# Replacements in an antibody Fv designed against regulatory protein GemA

Target, regulatory protein GemA from Sphingobacteriaceae (possibly one domain): MARTYTTIFAICKAHQLDYKDVVREYTGGETDSLRSLTDYQVENLEARLKALSKGDFKPKPGDAQRKKFISLAGKMRWGTTTLQIVKALDNWCLKQKYRKKLNDLNEAELNVLLTVFEAKVYSQYLSGIHK

Starting Fv, numbered sequentially along each chain: VH: EVQLEQSGAELMKPGASVKISCKATGYTSLLQAIEWIKQRPGHSLEWIGEIGIYSRVAYYNEKVKGKVTFTADASSNTAYMQLSSLTSEDSAVYYCARGFNAFGYWGQGTTLTVSS VL: DIELTQSPATLSVTPGDSVSLSCRASQSVNKNLHWYQQKSHESPRLLIKYASTLESGIPSRFSGSGSGTDFTLSINSVETEDFGVYFCQQRYTLLATFGGGTKLDIK

Folding the sequences together gives this model.
Amino acid sequence: MARTYTTIFAICKAHQLDYKDVVREYTGGETDSLRSLTDYQVENLEARLKALSKGDFKPKPGDAQRKKFISLAGKMRWGTTTLQIVKALDNWCLKQKYRKKLNDLNEAELNVLLTVFEAKVYSQYLSGIHK
Amino acid sequence: EVQLEQSGAELMKPGASVKISCKATGYTSLLQAIEWIKQRPGHSLEWIGEIGIYSRVAYYNEKVKGKVTFTADASSNTAYMQLSSLTSEDSAVYYCARGFNAFGYWGQGTTLTVSS
Amino acid sequence: DIELTQSPATLSVTPGDSVSLSCRASQSVNKNLHWYQQKSHESPRLLIKYASTLESGIPSRFSGSGSGTDFTLSINSVETEDFGVYFCQQRYTLLATFGGGTKLDIK
Repeated sequence: MARTYTTIFAICKAHQLDYKDVVREYTGGETDSLRSLTDYQVENLEARLKALSKGDFKPKPGDAQRKKFISLAGKMRWGTTTLQIVKALDNWCLKQKYRKKLNDLNEAELNVLLTVFEAKVYSQYLSGIHK
Repeated sequence: EVQLEQSGAELMKPGASVKISCKATGYTSLLQAIEWIKQRPGHSLEWIGEIGIYSRVAYYNEKVKGKVTFTADASSNTAYMQLSSLTSEDSAVYYCARGFNAFGYWGQGTTLTVSS
Repeated sequence: DIELTQSPATLSVTPGDSVSLSCRASQSVNKNLHWYQQKSHESPRLLIKYASTLESGIPSRFSGSGSGTDFTLSINSVETEDFGVYFCQQRYTLLATFGGGTKLDIK
């Protein structure tokens, strides 16, 4: 029986989400391919997306900033999975002025630290690869 | 750098209920789940089920239907497992875990002893 | 339910020996087969994922092979810290299942 991804695509479209990012988040960074998921995982992902769409649930304040941190650290190859990348980011965040892990920072603190991270860490990484 | 912190050991009487917590630290995705695993002394590991902390979509091993209830508090990144109508068969170490297909991160375990 | 049968149940060896542990699935799990080590009074530790991929921080003396129904964990030159129980686990289906374990004992 052929699997269908129609509902997953529809939910992603309705919420302006890239389905590859959704799959990457669901798998903890292991894949961005729907075809890599088993039948039960496709159903499971669909069920979770439906539940998140129907409720009043909203992402935590600062989740956009956390995703940006993870994207930049991933580009710098701080890890091969999301959990590894987050662990490395936590270590960096704990050394900053708020002494908090990535998930414990509020939105205002995340904005401040993201600015520092882009200016001091990511910019220096980019400069190094052009030398 | 503890990824999953579980509540402490419990000594309970038959017929009681207990609630075990698992607090996830670090980044927690909207789509990821906490897995629950039971290990009786000298036995292998048994998957109990999983719950998405944000979606609250839960799946249970059919063997534990009616015994186990999962809940979650998204604001504290904490998953809960409630065991009801305790018997000596519920005496075990209970783990929470995180991963996708393989479970790369494990809580320290919560020992539950059910004794008259 | 997918049953995982591990053999042998107990394996007694001297440090320096090389060993192979077997895990057989009752139906194909493709490469969705993972290996754990559990020492007394500790949480399981992931060693190998997807039959053959070594987890970060695990010594290279550990290796895995197999696909479908027959899988092997190999330890080249066993060290004293390797003694403990080894479990295989599949997640080809929602219901994750574990093997009964192989206890690696000092001879």

All structures and effects on binding are computed predictions, not measurements.

Trial 1. With VH Val57Ile in place, predicted binding stays about level with the starting design, which is retained. This CDR-H2 side chain still rests on GemA Arg48 but trades Ala47 for Ala51, exchanging one small nonpolar neighbour for another.

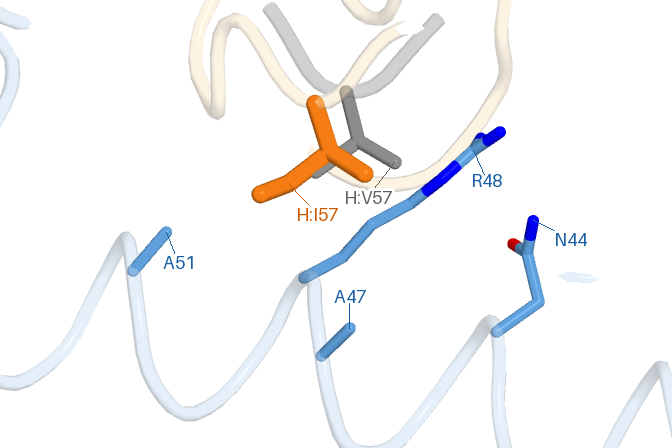
VH Val57Ile near GemA Ala47, Arg48 and Ala51, with the old side chain gray, the new one orange and target residues blue. Here and below, any dashes link polar atoms that lie close in one sampled model; the description keeps to bonds found in a majority of the models.

Trial 2. The VH Ala102Gly variant's predicted affinity rises above that of the starting design, making it the best design so far. Neither residue at this CDR-H3 position contacts GemA steadily, and VH Asn101 loses its hydrogen bond to GemA Gln41. The contacts do not explain the gain, although glycine may let the loop bend more easily.

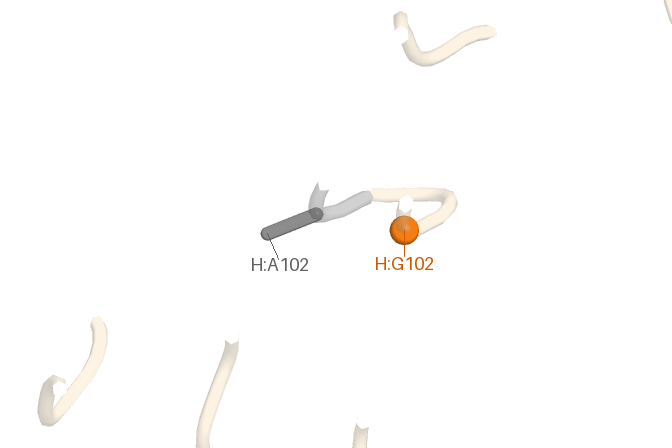
VH Ala102Gly, with no GemA residue close enough to draw.

Trial 3. The VH Tyr105Ala variant's computed affinity is maintained, and the replacement is not kept. Neither tyrosine nor alanine has a steady target contact in this background, suggesting that the ring is dispensable.

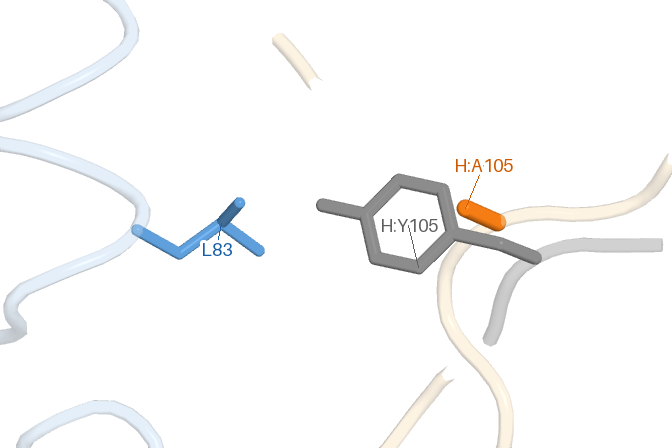
VH Tyr105Ala near GemA Leu83.

Trial 4. When VH Gly26Asp/Leu31Phe and VL Arg91Pro enter the binder, predicted affinity falls, and the set is dropped. In CDR-H1, VH Phe31 reaches beyond leucine's GemA partners Val22, Tyr26, Leu45 and Leu49 to Leu52, while VH Asp26 loses a backbone hydrogen bond to GemA Asn103. VL Pro91 gives up a marginal contact with GemA Tyr40. No single replacement can be blamed.

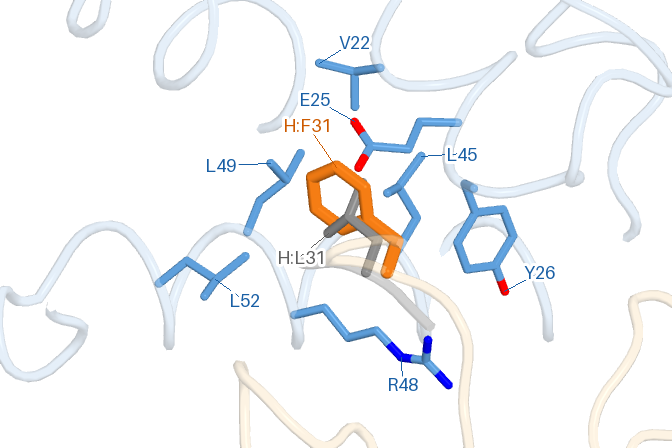
VH Leu31Phe among GemA Val22, Tyr26, Leu45, Leu49 and Leu52.

Trial 5. Versus the best design so far, the VH Leu30Ile/Leu31Phe/Phe100Lys variant is predicted to be the weaker binder and is set aside. VH Ile30 adds contacts with GemA Glu25 and Leu52, and VH Phe31 occupies leucine's hydrophobic patch. In CDR-H3, VH Lys100 keeps GemA Tyr26 and gains a backbone hydrogen bond to Tyr40, but loses the ring's packing against Thr27, Glu30 and Gln41. That loss may contribute, although it is not isolated.

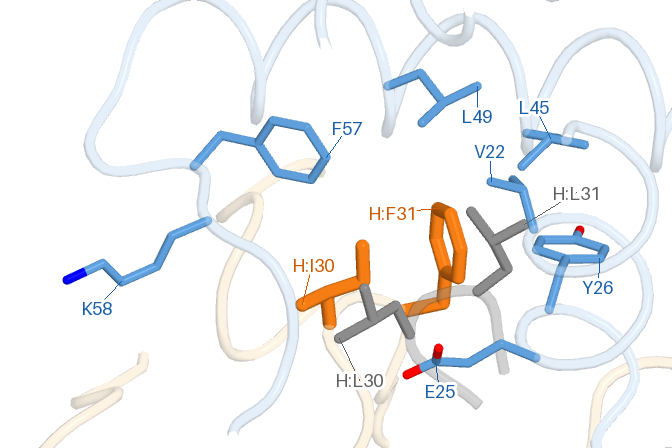
VH Leu30Ile/Leu31Phe near GemA Glu25, Tyr26, Leu45 and Phe57.

Trial 6. With VH Asn101His and VL Tyr50Lys/Tyr92Met in place, modelled binding stays level, and none is carried forward. In CDR-L2, VL Lys50 loses tyrosine's hydrogen bond and packing with GemA Glu30, despite its complementary charge. VH His101 now lies against that glutamate, possibly compensating. VL Met92, like tyrosine, only grazes the target.

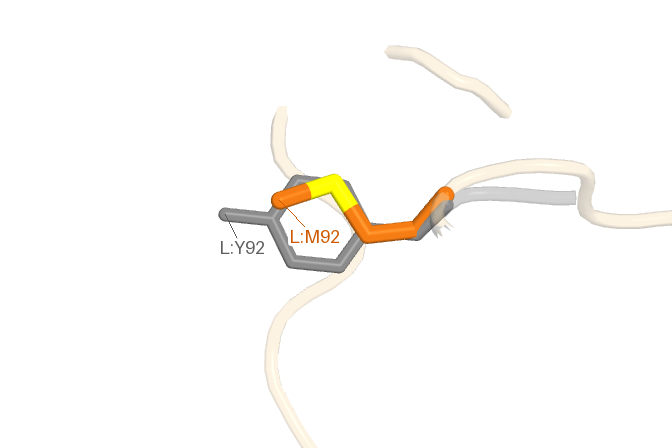
VL Tyr92Met, with no GemA residue within drawing distance.

Trial 7. The VH Ser55Thr variant's affinity is expected to match that of the best design so far, so serine stays. Both small hydroxyl side chains in CDR-H2 sit against GemA Arg48 and Leu52, and the extra methyl group appears to add little.

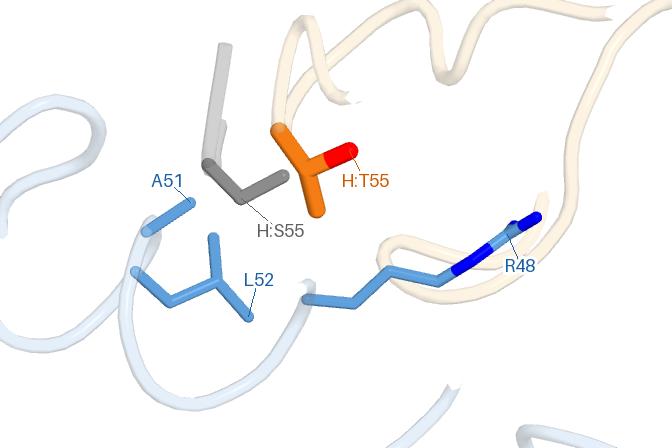
VH Ser55Thr beside GemA Arg48, Ala51 and Leu52.

Trial 8. The VH Gly26Arg variant's predicted affinity is maintained, and glycine remains. Arginine exchanges the backbone hydrogen bond to GemA Asn103 for a salt bridge with Asp90 and packing against Val86 and Lys87. These new contacts bring no evident net benefit.

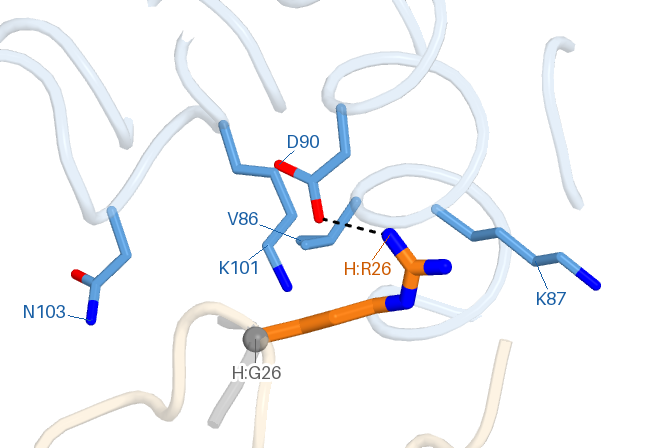
VH Gly26Arg near GemA Val86, Lys87, Asp90 and Asn103.

Trial 9. When VH Ser55Asp enters the binder, computed affinity rises, giving a new best design so far. Aspartate preserves serine's packing against GemA Arg48 and Leu52 and adds a salt bridge with Arg48. This charge pairing, unavailable to serine or threonine, plausibly outweighs losses elsewhere, including the backbone hydrogen bond from VH Leu31 to the same arginine.

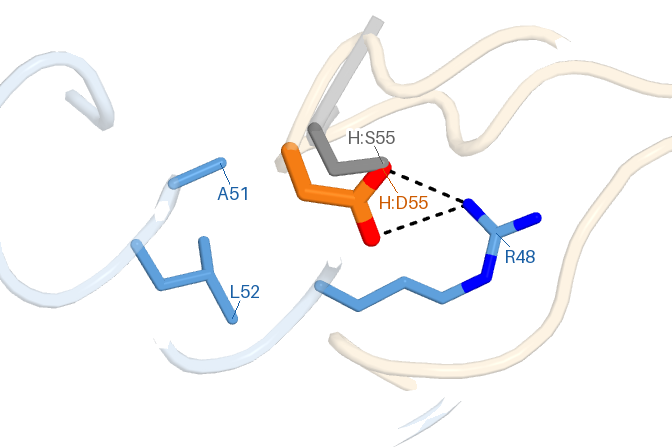
VH Ser55Asp beside GemA Arg48, Ala51 and Leu52.

Trial 10. Versus the best design so far, the VL Tyr92Glu variant is predicted to bind about equally well and is not adopted. In CDR-L3, tyrosine leans on GemA Thr38, whereas glutamate only brushes Tyr40. The ring's contact therefore seems to matter little.

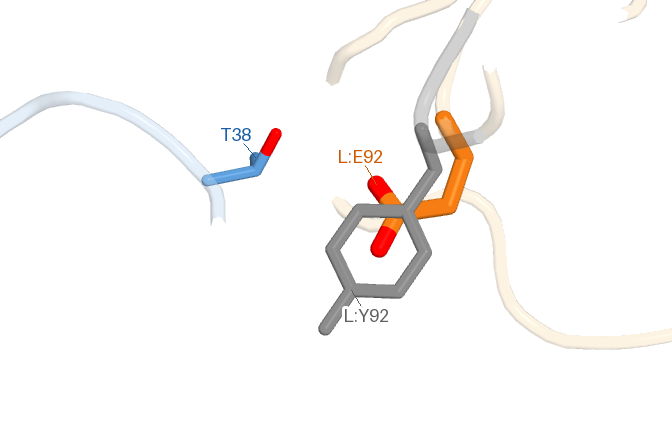
VL Tyr92Glu near GemA Thr38.

Trial 11. With VH Gly26Leu/Leu31Tyr/Glu50Tyr in place, predicted binding falls, and the set is discarded. VH Leu26 settles against GemA Leu83 and Val86, while VH Tyr31 loses GemA Leu45 and reaches Leu49 and Leu52. In CDR-H2, VH Tyr50 keeps a hydrogen bond to GemA Asn44 but cannot form glutamate's salt bridge with Arg48. Either the lost charge or a bulky, polar-tipped ring in the hydrophobic patch could contribute.

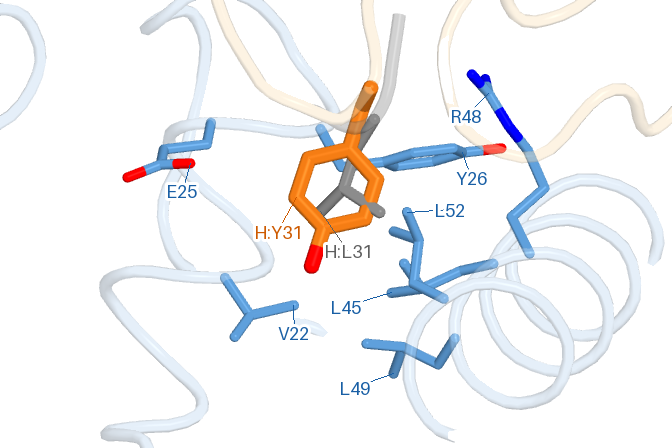
VH Leu31Tyr among GemA Val22, Tyr26, Leu45, Leu49 and Leu52.

Trial 12. For the variant combining VH Arg98Asp and VL Tyr92Glu/Leu94His, predicted affinity rises above that of the best design so far, and all three replacements are kept. In CDR-L3, VL His94 retains leucine's contact with GemA Tyr40 and adds the polar Asn44. VL Glu92, neutral in effect alone in trial 10, only skims the target, and VH position 98 has no steady contact before or after. The pose shifts: the backbones of VH Leu31 and Gln32 gain hydrogen bonds to GemA Arg48, while VH Val57 loses its own and VH Glu50 loses its salt bridge and hydrogen bond. The gain may reflect this repositioning and cannot be assigned to one replacement.

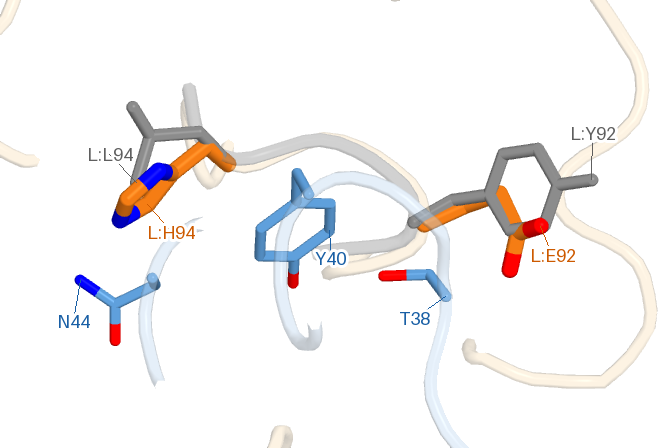
VL Tyr92Glu/Leu94His near GemA Thr38, Tyr40 and Asn44.

Trial 13. The VH Ser29Gln/Leu31Phe/Phe100Leu variant's modelled affinity decreases sharply, and the set is rejected. VH Gln29 loosens serine's contact with GemA Glu25, VH Phe31 extends to GemA Leu49 and Leu52, and the pose shifts. VH Leu100 holds GemA Tyr26 but loses Thr27, Leu37 and Gln41, and the salt bridge between VL Lys49 and GemA Glu30 disappears. More bulk at VH 31 and less at VH 100 may together unsettle the fit.

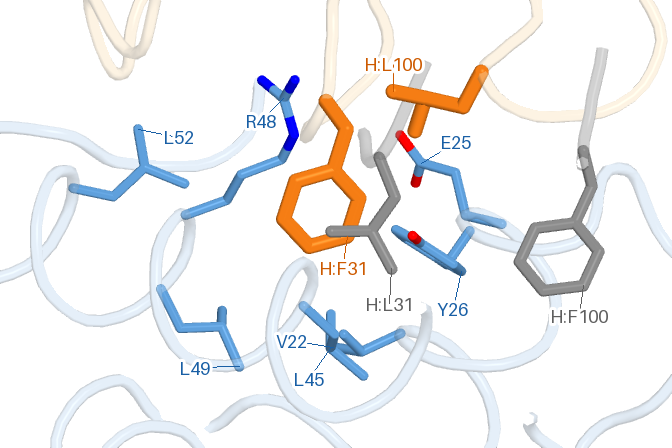
VH Leu31Phe/Phe100Leu with GemA Val22, Glu25, Tyr26, Leu45 and Arg48.

Trial 14. When VH Asp55Asn enters the binder, predicted affinity falls steeply, so aspartate stays. The variant cannot be placed reliably on the target, leaving its contacts unknown. Asparagine lacks the charge for the salt bridge with GemA Arg48, but uncharged serine and threonine are tolerated in an earlier background. The design may depend more on VH Asp55 now that VH Glu50 no longer pairs with that arginine.

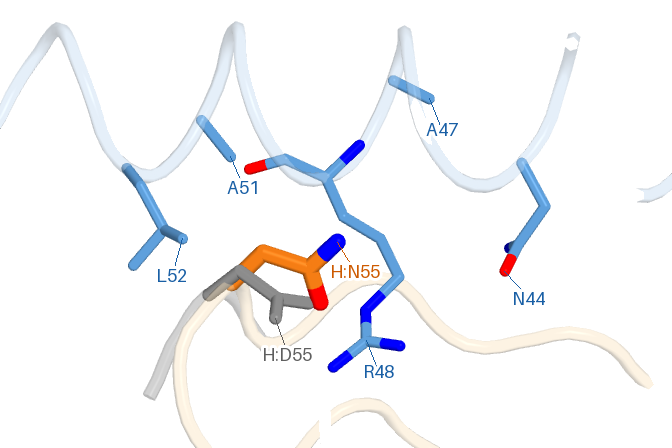
VH Asp55Asn laid onto the earlier design's pose, near GemA Arg48, Ala51 and Leu52.

The best design overall comes from trial 12 and carries VH Ser55Asp/Arg98Asp/Ala102Gly and VL Tyr92Glu/Leu94His. It is predicted to bind far better than the starting design, with a confidently modelled interface.

Final Fv: VH: EVQLEQSGAELMKPGASVKISCKATGYTSLLQAIEWIKQRPGHSLEWIGEIGIYDRVAYYNEKVKGKVTFTADASSNTAYMQLSSLTSEDSAVYYCADGFNGFGYWGQGTTLTVSS VL: DIELTQSPATLSVTPGDSVSLSCRASQSVNKNLHWYQQKSHESPRLLIKYASTLESGIPSRFSGSGSGTDFTLSINSVETEDFGVYFCQQRETHLATFGGGTKLDIK

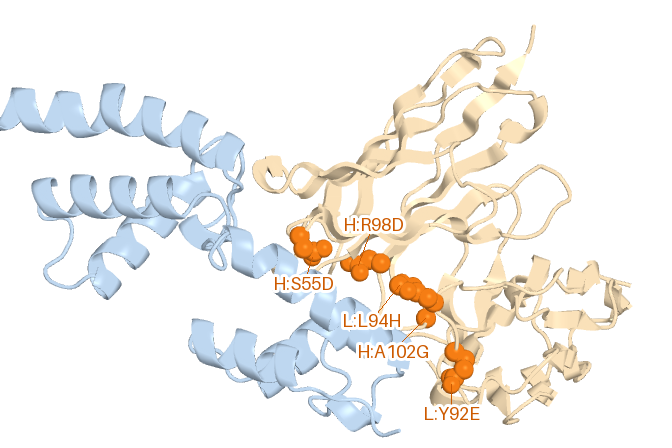
The final complex, with GemA pale blue, the Fv pale orange and side chains that differ from the start as orange spheres.

Against GemA, the predictions favor an interface built on three VH positions: aspartate at 55 to pair with target Arg48, leucine at 31 against target Val22, Tyr26 and Leu45, and phenylalanine at 100 across target Tyr26, Thr27, Leu37 and Gln41. Of these, only position 55 is tested alone. They also favor glycine at VH 102 and, as a group, VH Asp98 with VL Glu92 and His94. VL Lys49 and Tyr50 supply polar contacts to target Glu30, although the tyrosine may be replaceable.

The predictions argue against removing the charge at VH 55 from this design. They also disfavor aromatic rings at VH 31 and lysine or leucine at VH 100, with the caution that these appear only in combinations. Extra contacts alone, as with arginine at VH 26, do not ensure stronger predicted binding.